Mutating a minibinder against a winged helix-turn-helix regulator

A histidine stands out on this binding site, set beside a serine in a short loop amid an otherwise helical surface. It belongs to the target, a winged helix-turn-helix transcriptional regulator from Hyphomicrobiales. The binder is a helical miniprotein of 88 residues.

Target sequence: MDAKATPGQPEFDAAELDEMSKNARQASDFLKAMSHEHRLMILCLLMQQERTVSELESMLGIRQSNVSQQLQRLRGERLVATRRDGKQVYYILASEEARAVIGVLYDLFCSKLIESCKPASH

Starting binder: SESPEEKALKGIKKMIEEAAKAGDAKKILALLVLLYTVYNFVKENSKDKDLIRKAAKIVDEALTGLEKSKNGGVRNLGIAAREAVNSQ

This is the structural model for those sequences.
Amino acid sequence: MDAKATPGQPEFDAAELDEMSKNARQASDFLKAMSHEHRLMILCLLMQQERTVSELESMLGIRQSNVSQQLQRLRGERLVATRRDGKQVYYILASEEARAVIGVLYDLFCSKLIESCKPASH
Amino acid sequence: SESPEEKALKGIKKMIEEAAKAGDAKKILALLVLLYTVYNFVKENSKDKDLIRKAAKIVDEALTGLEKSKNGGVRNLGIAAREAVNSQ
Repeated sequence: MDAKATPGQPEFDAAELDEMSKNARQASDFLKAMSHEHRLMILCLLMQQERTVSELESMLGIRQSNVSQQLQRLRGERLVATRRDGKQVYYILASEEARAVIGVLYDLFCSKLIESCKPASH
Repeated sequence: SESPEEKALKGIKKMIEEAAKAGDAKKILALLVLLYTVYNFVKENSKDKDLIRKAAKIVDEALTGLEKSKNGGVRNLGIAAREAVNSQ
């Protein structure tokens, strides 16, 4: 049991603590979902445009089952979403927070990340 | 001489400290993602226990700095980051 401050004050220590706890958990979950090499590379590619699993597999050089596993994790954390176009399922970046993080990382280290995701130069 | 992983973690920690002074929560969050990616890589792939211990110390120092911030947003990010590390 938390030792609560004496109640009756208009300050909302209990409500403020509850909100801070929710925000901390959401941020913690976000950090854990983002902090993996392959997931970061997937998010980087989706920042550029929506893509199918097959496209991601081809661009990353990892097996489709691995890409699908990472996408499932990202979708479960609401960082990506899907849309269907006929037989194709496209993944799209669905989190403004993820977009902001990837944008900052691009600004700091962008040539290495972008070049590793691009085909031969043109 | 320092390993590349140790050097990277120290550099990221310094960038986090600078972003914390500016109160730039989005930049701190991005740098925490990078810090943890390198740290998790070290934990999963290194057989050098000394490197793992040094890496953990650098992460701890970065988080402690955030948790002691007078800026509530920065402090909340530090708390969230600590929870993420502790759940690993």

Nothing here is measured: all structures and effects on binding are computed predictions. Every mutation is in the binder, and each mutant is made from and compared with the incumbent, the best design so far.

1. Problem: Is the K7R, I28V, K49P mutant predicted to bind less well than the starting design? Solution: No, it is predicted to bind better, and it becomes the incumbent. These positions, in binder helices 1, 2 and 3 respectively, make no lasting contact with the target before or after. The contacts do not explain the gain, and no single mutation can take the credit.

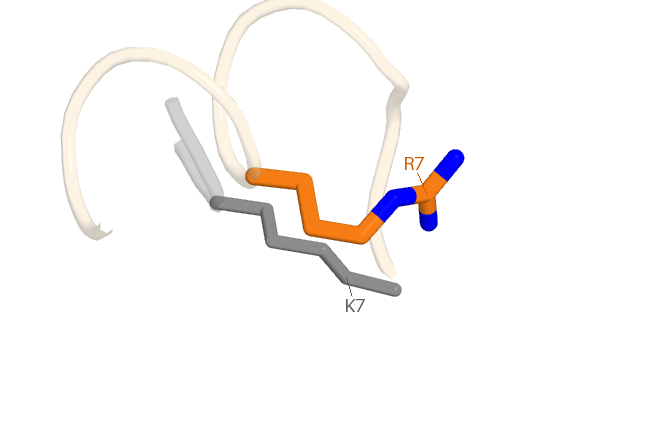
K7R has no target residue near enough to draw; close-ups show the old side chain in gray, the new in orange and target residues in blue. These views use one predicted model apiece and draw its polar contacts as dashes; the text counts only contacts that most of the models share.

2. Problem: On predicted binding, is Y36L one to keep or toss? Solution: Keep; predicted binding improves greatly, and this mutant is the new incumbent. The tyrosine in binder helix 2 lies against target K32 and S35, whereas leucine only grazes target L31 and S35. Since less contact does better, the bulky ring may have been keeping the helix from settling against the target.

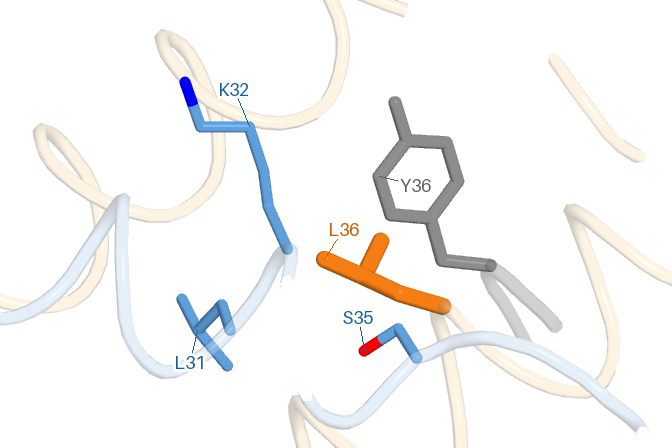
Y36L with target L31, K32 and S35.

3. Problem: Does I79G damage the modelled interface? Solution: Yes, predicted binding suffers badly, and no reliable bound structure emerges. I79, in binder helix 4, has no lasting target contact to lose. Glycine removes a hydrophobic side chain and makes a helix more flexible, so the harm may lie in the binder's own fold.

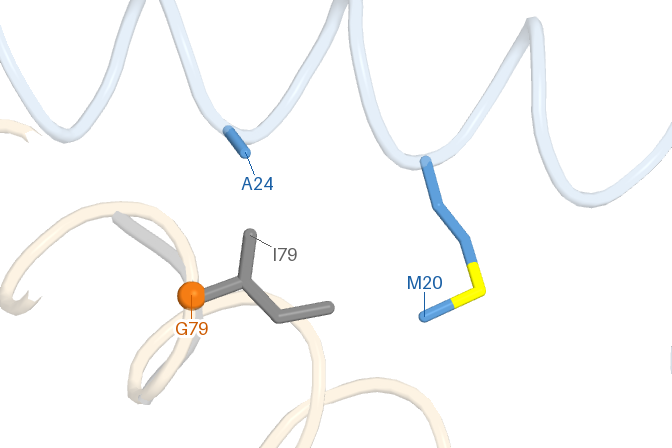
I79G, overlaid on the incumbent's pose, with target M20 and A24.

4. Problem: Does the R53E mutant gain or lose predicted affinity compared with the incumbent? Solution: It gains predicted affinity and takes over as incumbent. Neither arginine nor glutamate at this helix 3 position engages the target, although binder T37 picks up contact with target E37. The charge reversal presumably acts indirectly, in a way the contacts leave open.

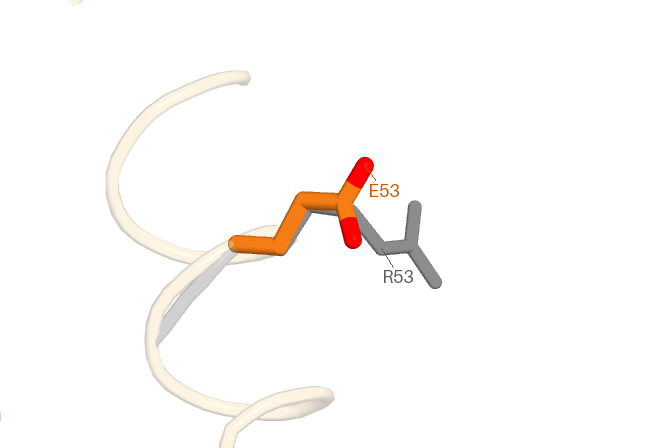
R53E, with the previous binder overlaid on the new pose and no target residue near enough to draw.

5. Problem: What is the predicted binding consequence of N76D, L77M and S87A together? Solution: Decline. It is a steep one, leaving no dependable pose. In the incumbent's helix 4, N76 brushes target M20, N23 and A24, L77 brushes target A27, and S87 hydrogen-bonds to target K32. Alanine cannot make that side-chain bond, and aspartate brings charge near nonpolar groups, but the mutations cannot be judged separately.

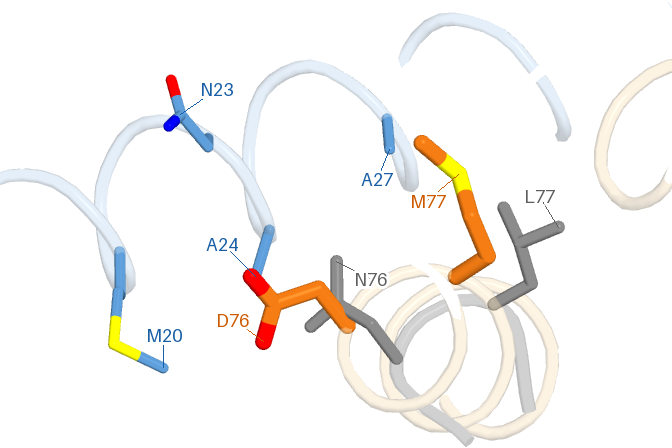
N76D and L77M with target M20, N23, A24 and A27.

6. Problem: Does the E5P mutant hold the target more tightly in the model? Solution: Seemingly not; its predicted grip loosens. Position 5, early in binder helix 1, stays clear of the target with either residue, so contacts offer no explanation. Proline may disturb the start of the helix.

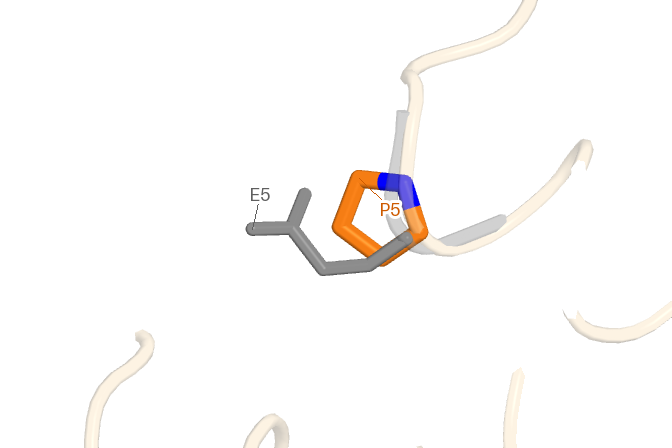
E5P, with no target residue near enough to draw.

7. Problem: Is the A80G mutant expected to bind less well than the incumbent? Solution: Yes, it is expected to bind far less well. A80, in binder helix 4, nestles against target A27 and S28. With glycine the binder shifts, position 80 only skims target M20 and A24, and binder T37 loses contact with target L40. The alanine methyl probably both steadies the helix and sets its position on the target.

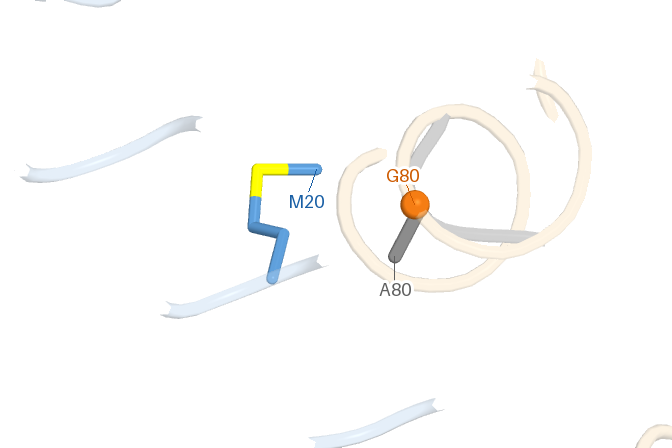
A80G with target M20, the previous binder overlaid on the new pose.

8. Problem: Going by predicted binding, should E83A be kept or tossed? Solution: Toss; predicted binding worsens. E83, in binder helix 4, rests against target S28, which alanine scarcely reaches. The longer side chain seems useful for covering this polar part of the site.

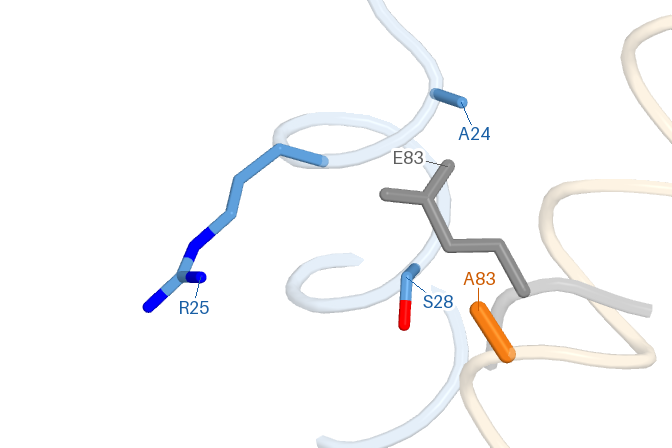
E83A with target A24, R25 and S28.

9. Problem: Do L32A, A80Y and A81G together harm the predicted interface? Solution: Yes, predicted binding suffers severely, with no convincing complex. In the incumbent, L32 of helix 2 lightly touches target L31 and S35, while in helix 4 A81 grazes target L31 and A80 sits against target A27 and S28. Tyrosine may be too large for that close approach, and the other mutations may loosen the fold, but their shares are unknown.

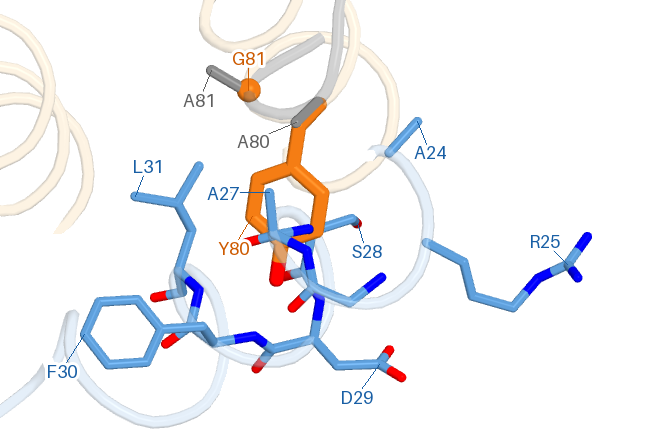
A80Y and A81G, overlaid on the incumbent's pose, with the target stretch from A24 to L31.

10. Problem: Does A84V raise or lower predicted affinity relative to the incumbent? Solution: It lowers predicted affinity. A84, in binder helix 4, touches target K32 and hydrogen-bonds through its backbone to target S28. Valine contacts target S28, L31 and K32, and binder L36 now presses on target L31. However, the backbone bond disappears, as do binder S87's bond to target K32 and binder E83's contact with target S28. The branched side chain apparently buys nonpolar contact at the expense of more valuable polar interactions.

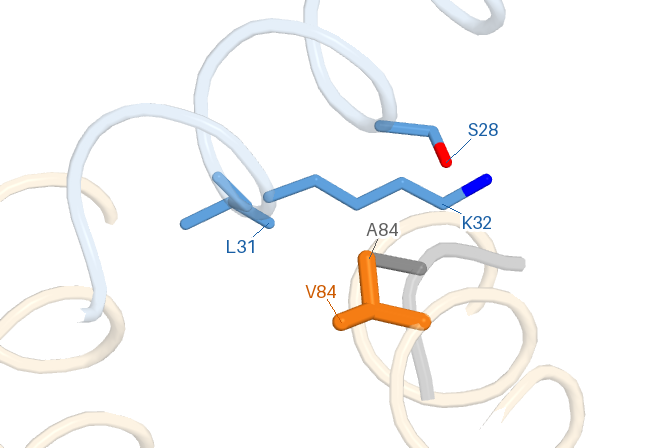
A84V with target S28, L31 and K32.

11. Problem: What verdict describes the predicted effect of K27I, A30I and A81P on binding? Solution: Decline. The drop is large, and the binder cannot be placed with confidence. In the incumbent's helix 2, K27 skims target V104 and L108, and A30 tucks against target V101, V104 and L105; A81 in helix 4 grazes target L31. Isoleucine could crowd position 30 and proline could kink helix 4, though neither effect is isolated.

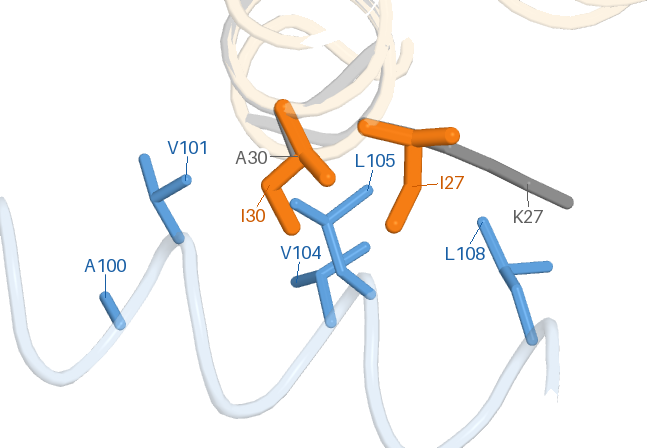
A30I and K27I, overlaid on the incumbent's pose, with target A100, V101, V104, L105 and L108.

12. Problem: Is the M15V, L31Y, A84E mutant predicted to grip the target more tightly? Solution: Seemingly not; its predicted grip is far weaker, and no trustworthy pose is found. Binder M15 in helix 1 and L31 in helix 2 both cover target L108 and F109, while binder A84 meets target S28 and K32. Valine has less reach, tyrosine adds bulk and polarity at a greasy patch, and glutamate enlarges a snug position. Any of these could contribute.

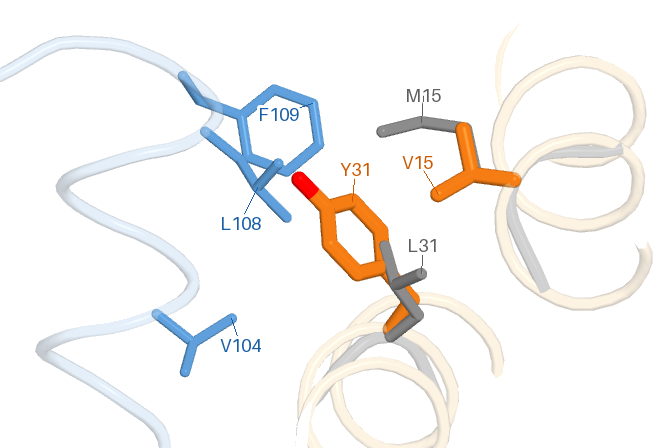
L31Y and M15V, overlaid on the incumbent's pose, with target V104, L108 and F109.

13. Problem: Does the L31Q, V33I, L34Y mutant bind less well than the incumbent in the model? Solution: Yes, modelled binding is much poorer, with no settled pose. All these positions lie in binder helix 2. L31 covers target L108 and F109, and L34 covers target L105 and F109. V33 fits against target M34, L40 and V101, its backbone bonding to target S35. Added polarity and bulk plausibly spoil this hydrophobic core, but the blame cannot be divided.

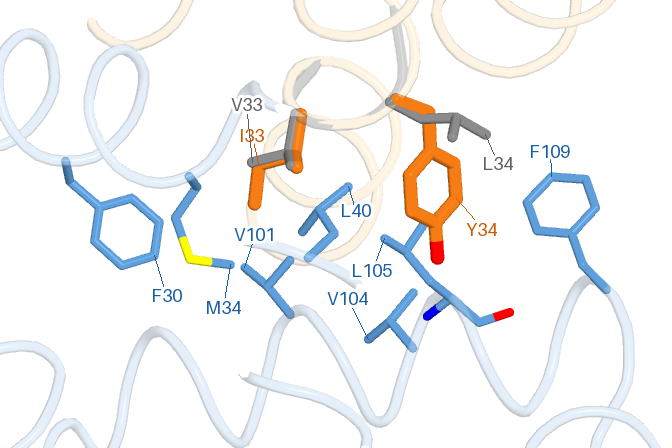
V33I and L34Y, overlaid on the incumbent's pose, with target F30, M34, L40, V101, V104, L105 and F109.

14. Problem: Keep or toss A30W, as far as predicted binding goes? Solution: Toss; predicted binding worsens sharply, and no credible complex forms. The methyl of A30, in binder helix 2, fits among target V101, V104 and L105. Tryptophan suits their hydrophobic character but probably finds no room, a reading that also fits the earlier mutant containing A30I.

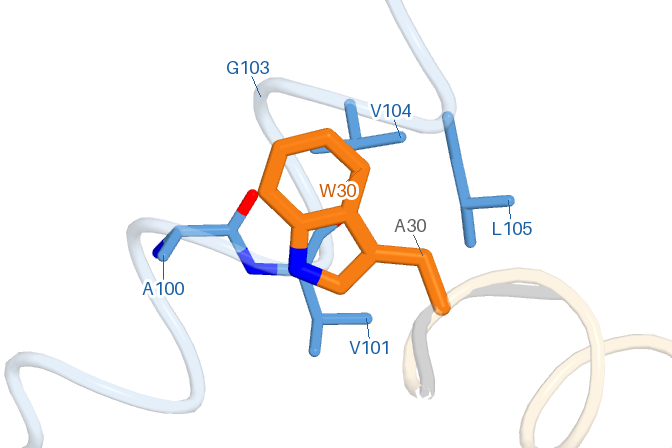
A30W, overlaid on the incumbent's pose, with target A100, V101, G103, V104 and L105.

15. Problem: Is Q88D expected to damage the interface? Solution: Yes, predicted binding suffers. Q88, in the binder's C-terminal tail, lies along target K32, and the shorter aspartate keeps only a glancing contact. A negative charge might seem a natural partner for lysine, but reach appears to matter more here.

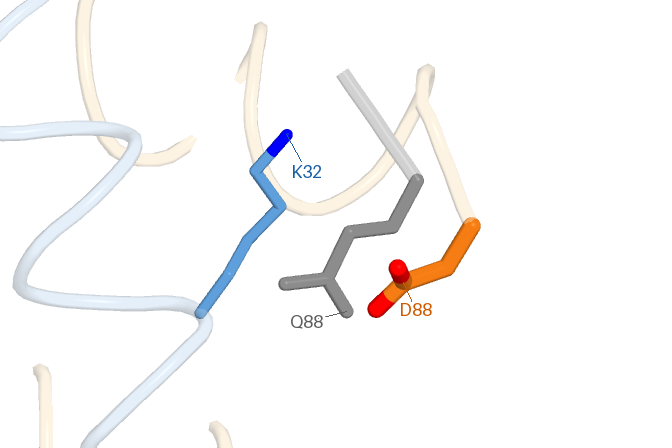
Q88D with target K32.

16. Problem: Compared with the incumbent, does the T37V mutant gain or lose computed affinity? Solution: It loses computed affinity. T37, in binder helix 2, contacts target S35, H36, E37 and L40 and hydrogen-bonds to the backbone of target H36. Valine loses that bond and the L40 contact. Binder V33's backbone bond to target S35 and binder K26's contact with target V104 also go. As valine has nearly threonine's shape, the hydroxyl is the likely anchor.

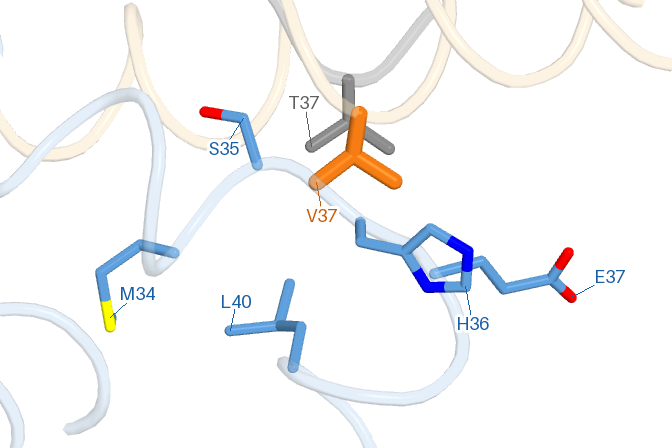
T37V with target M34, S35, H36, E37 and L40.

17. Problem: Summed up, what is T37Y predicted to do to binding? Solution: Decline. The loss is large, with no reliable placement of the binder. Tyrosine has a hydroxyl too, but at the far end of a ring. It probably cannot fit against the target's S35 and H36 loop or reproduce threonine's bond to the backbone there.

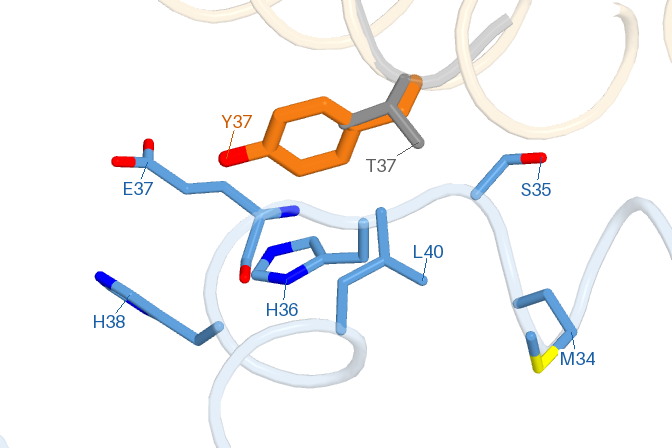
T37Y, overlaid on the incumbent's pose, with target M34, S35, H36, E37, H38 and L40.

18. Problem: Does the M15L, A22K, T37A mutant have a tighter predicted hold on the target? Solution: Seemingly not; its predicted hold slackens. In binder helix 1, leucine 15 only brushes target F109, where methionine covers both L108 and F109, and position 22 stays off the target. Alanine 37 still touches target S35 and H36 but loses the hydrogen bond and the contacts with target E37 and L40. This agrees with T37V, although the other mutations may contribute.

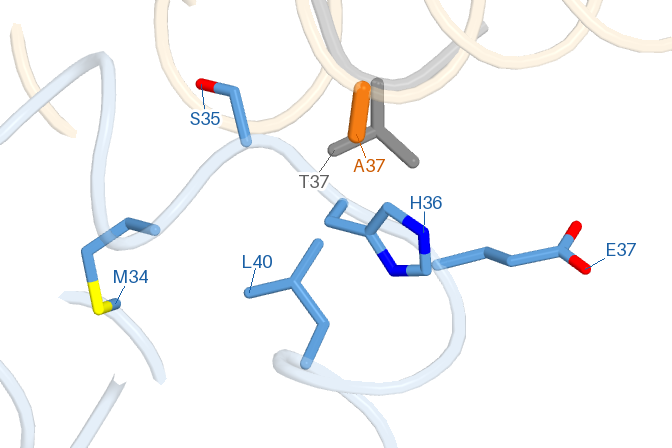
T37A with target M34, S35, H36, E37 and L40.

The best design overall is mutant 4, which carries K7R, I28V, K49P, Y36L and R53E. It is predicted to bind far better than the starting design, with a confidently modelled interface.

Final binder: SESPEERALKGIKKMIEEAAKAGDAKKVLALLVLLLTVYNFVKENSKDPDLIEKAAKIVDEALTGLEKSKNGGVRNLGIAAREAVNSQ

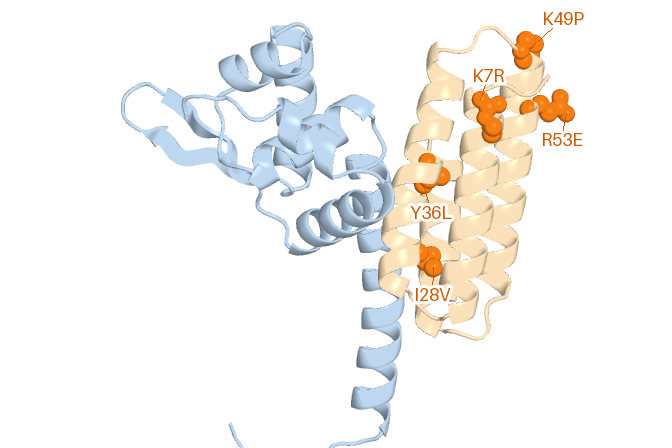
The final complex, with the target in pale blue, the binder in pale orange and the side chains that differ from the start as orange spheres.

For this target, the predictions favor a closely fitting hydrophobic face on binder helix 2. Binder L29, A30, L31, V33 and L34, helped by M15 from helix 1, cover target F30, L31, M34, L40, V101, V104, L105, L108 and F109. Position 30 does best small. The case for keeping M15, L31, V33 and L34 rests on their contacts and on combined mutants only.

At the target's loop, the predictions favor threonine at binder position 37, compact and able to bond to the backbone of target H36, while binder V33 and N40 bond to target S35. Leucine is strongly preferred to tyrosine at binder position 36. Along helix 4, they favor alanine at 80 and 84, with polar E83, S87 and Q88 reaching target S28 and K32.

The predictions disfavor large rings at binder positions 30 and 37, glycine at 79 or 80, shorter side chains at 83 or 88, and extra nonpolar contact that costs hydrogen bonds. Positions away from the interface also deserve attention, since mutations there move predicted binding in both directions.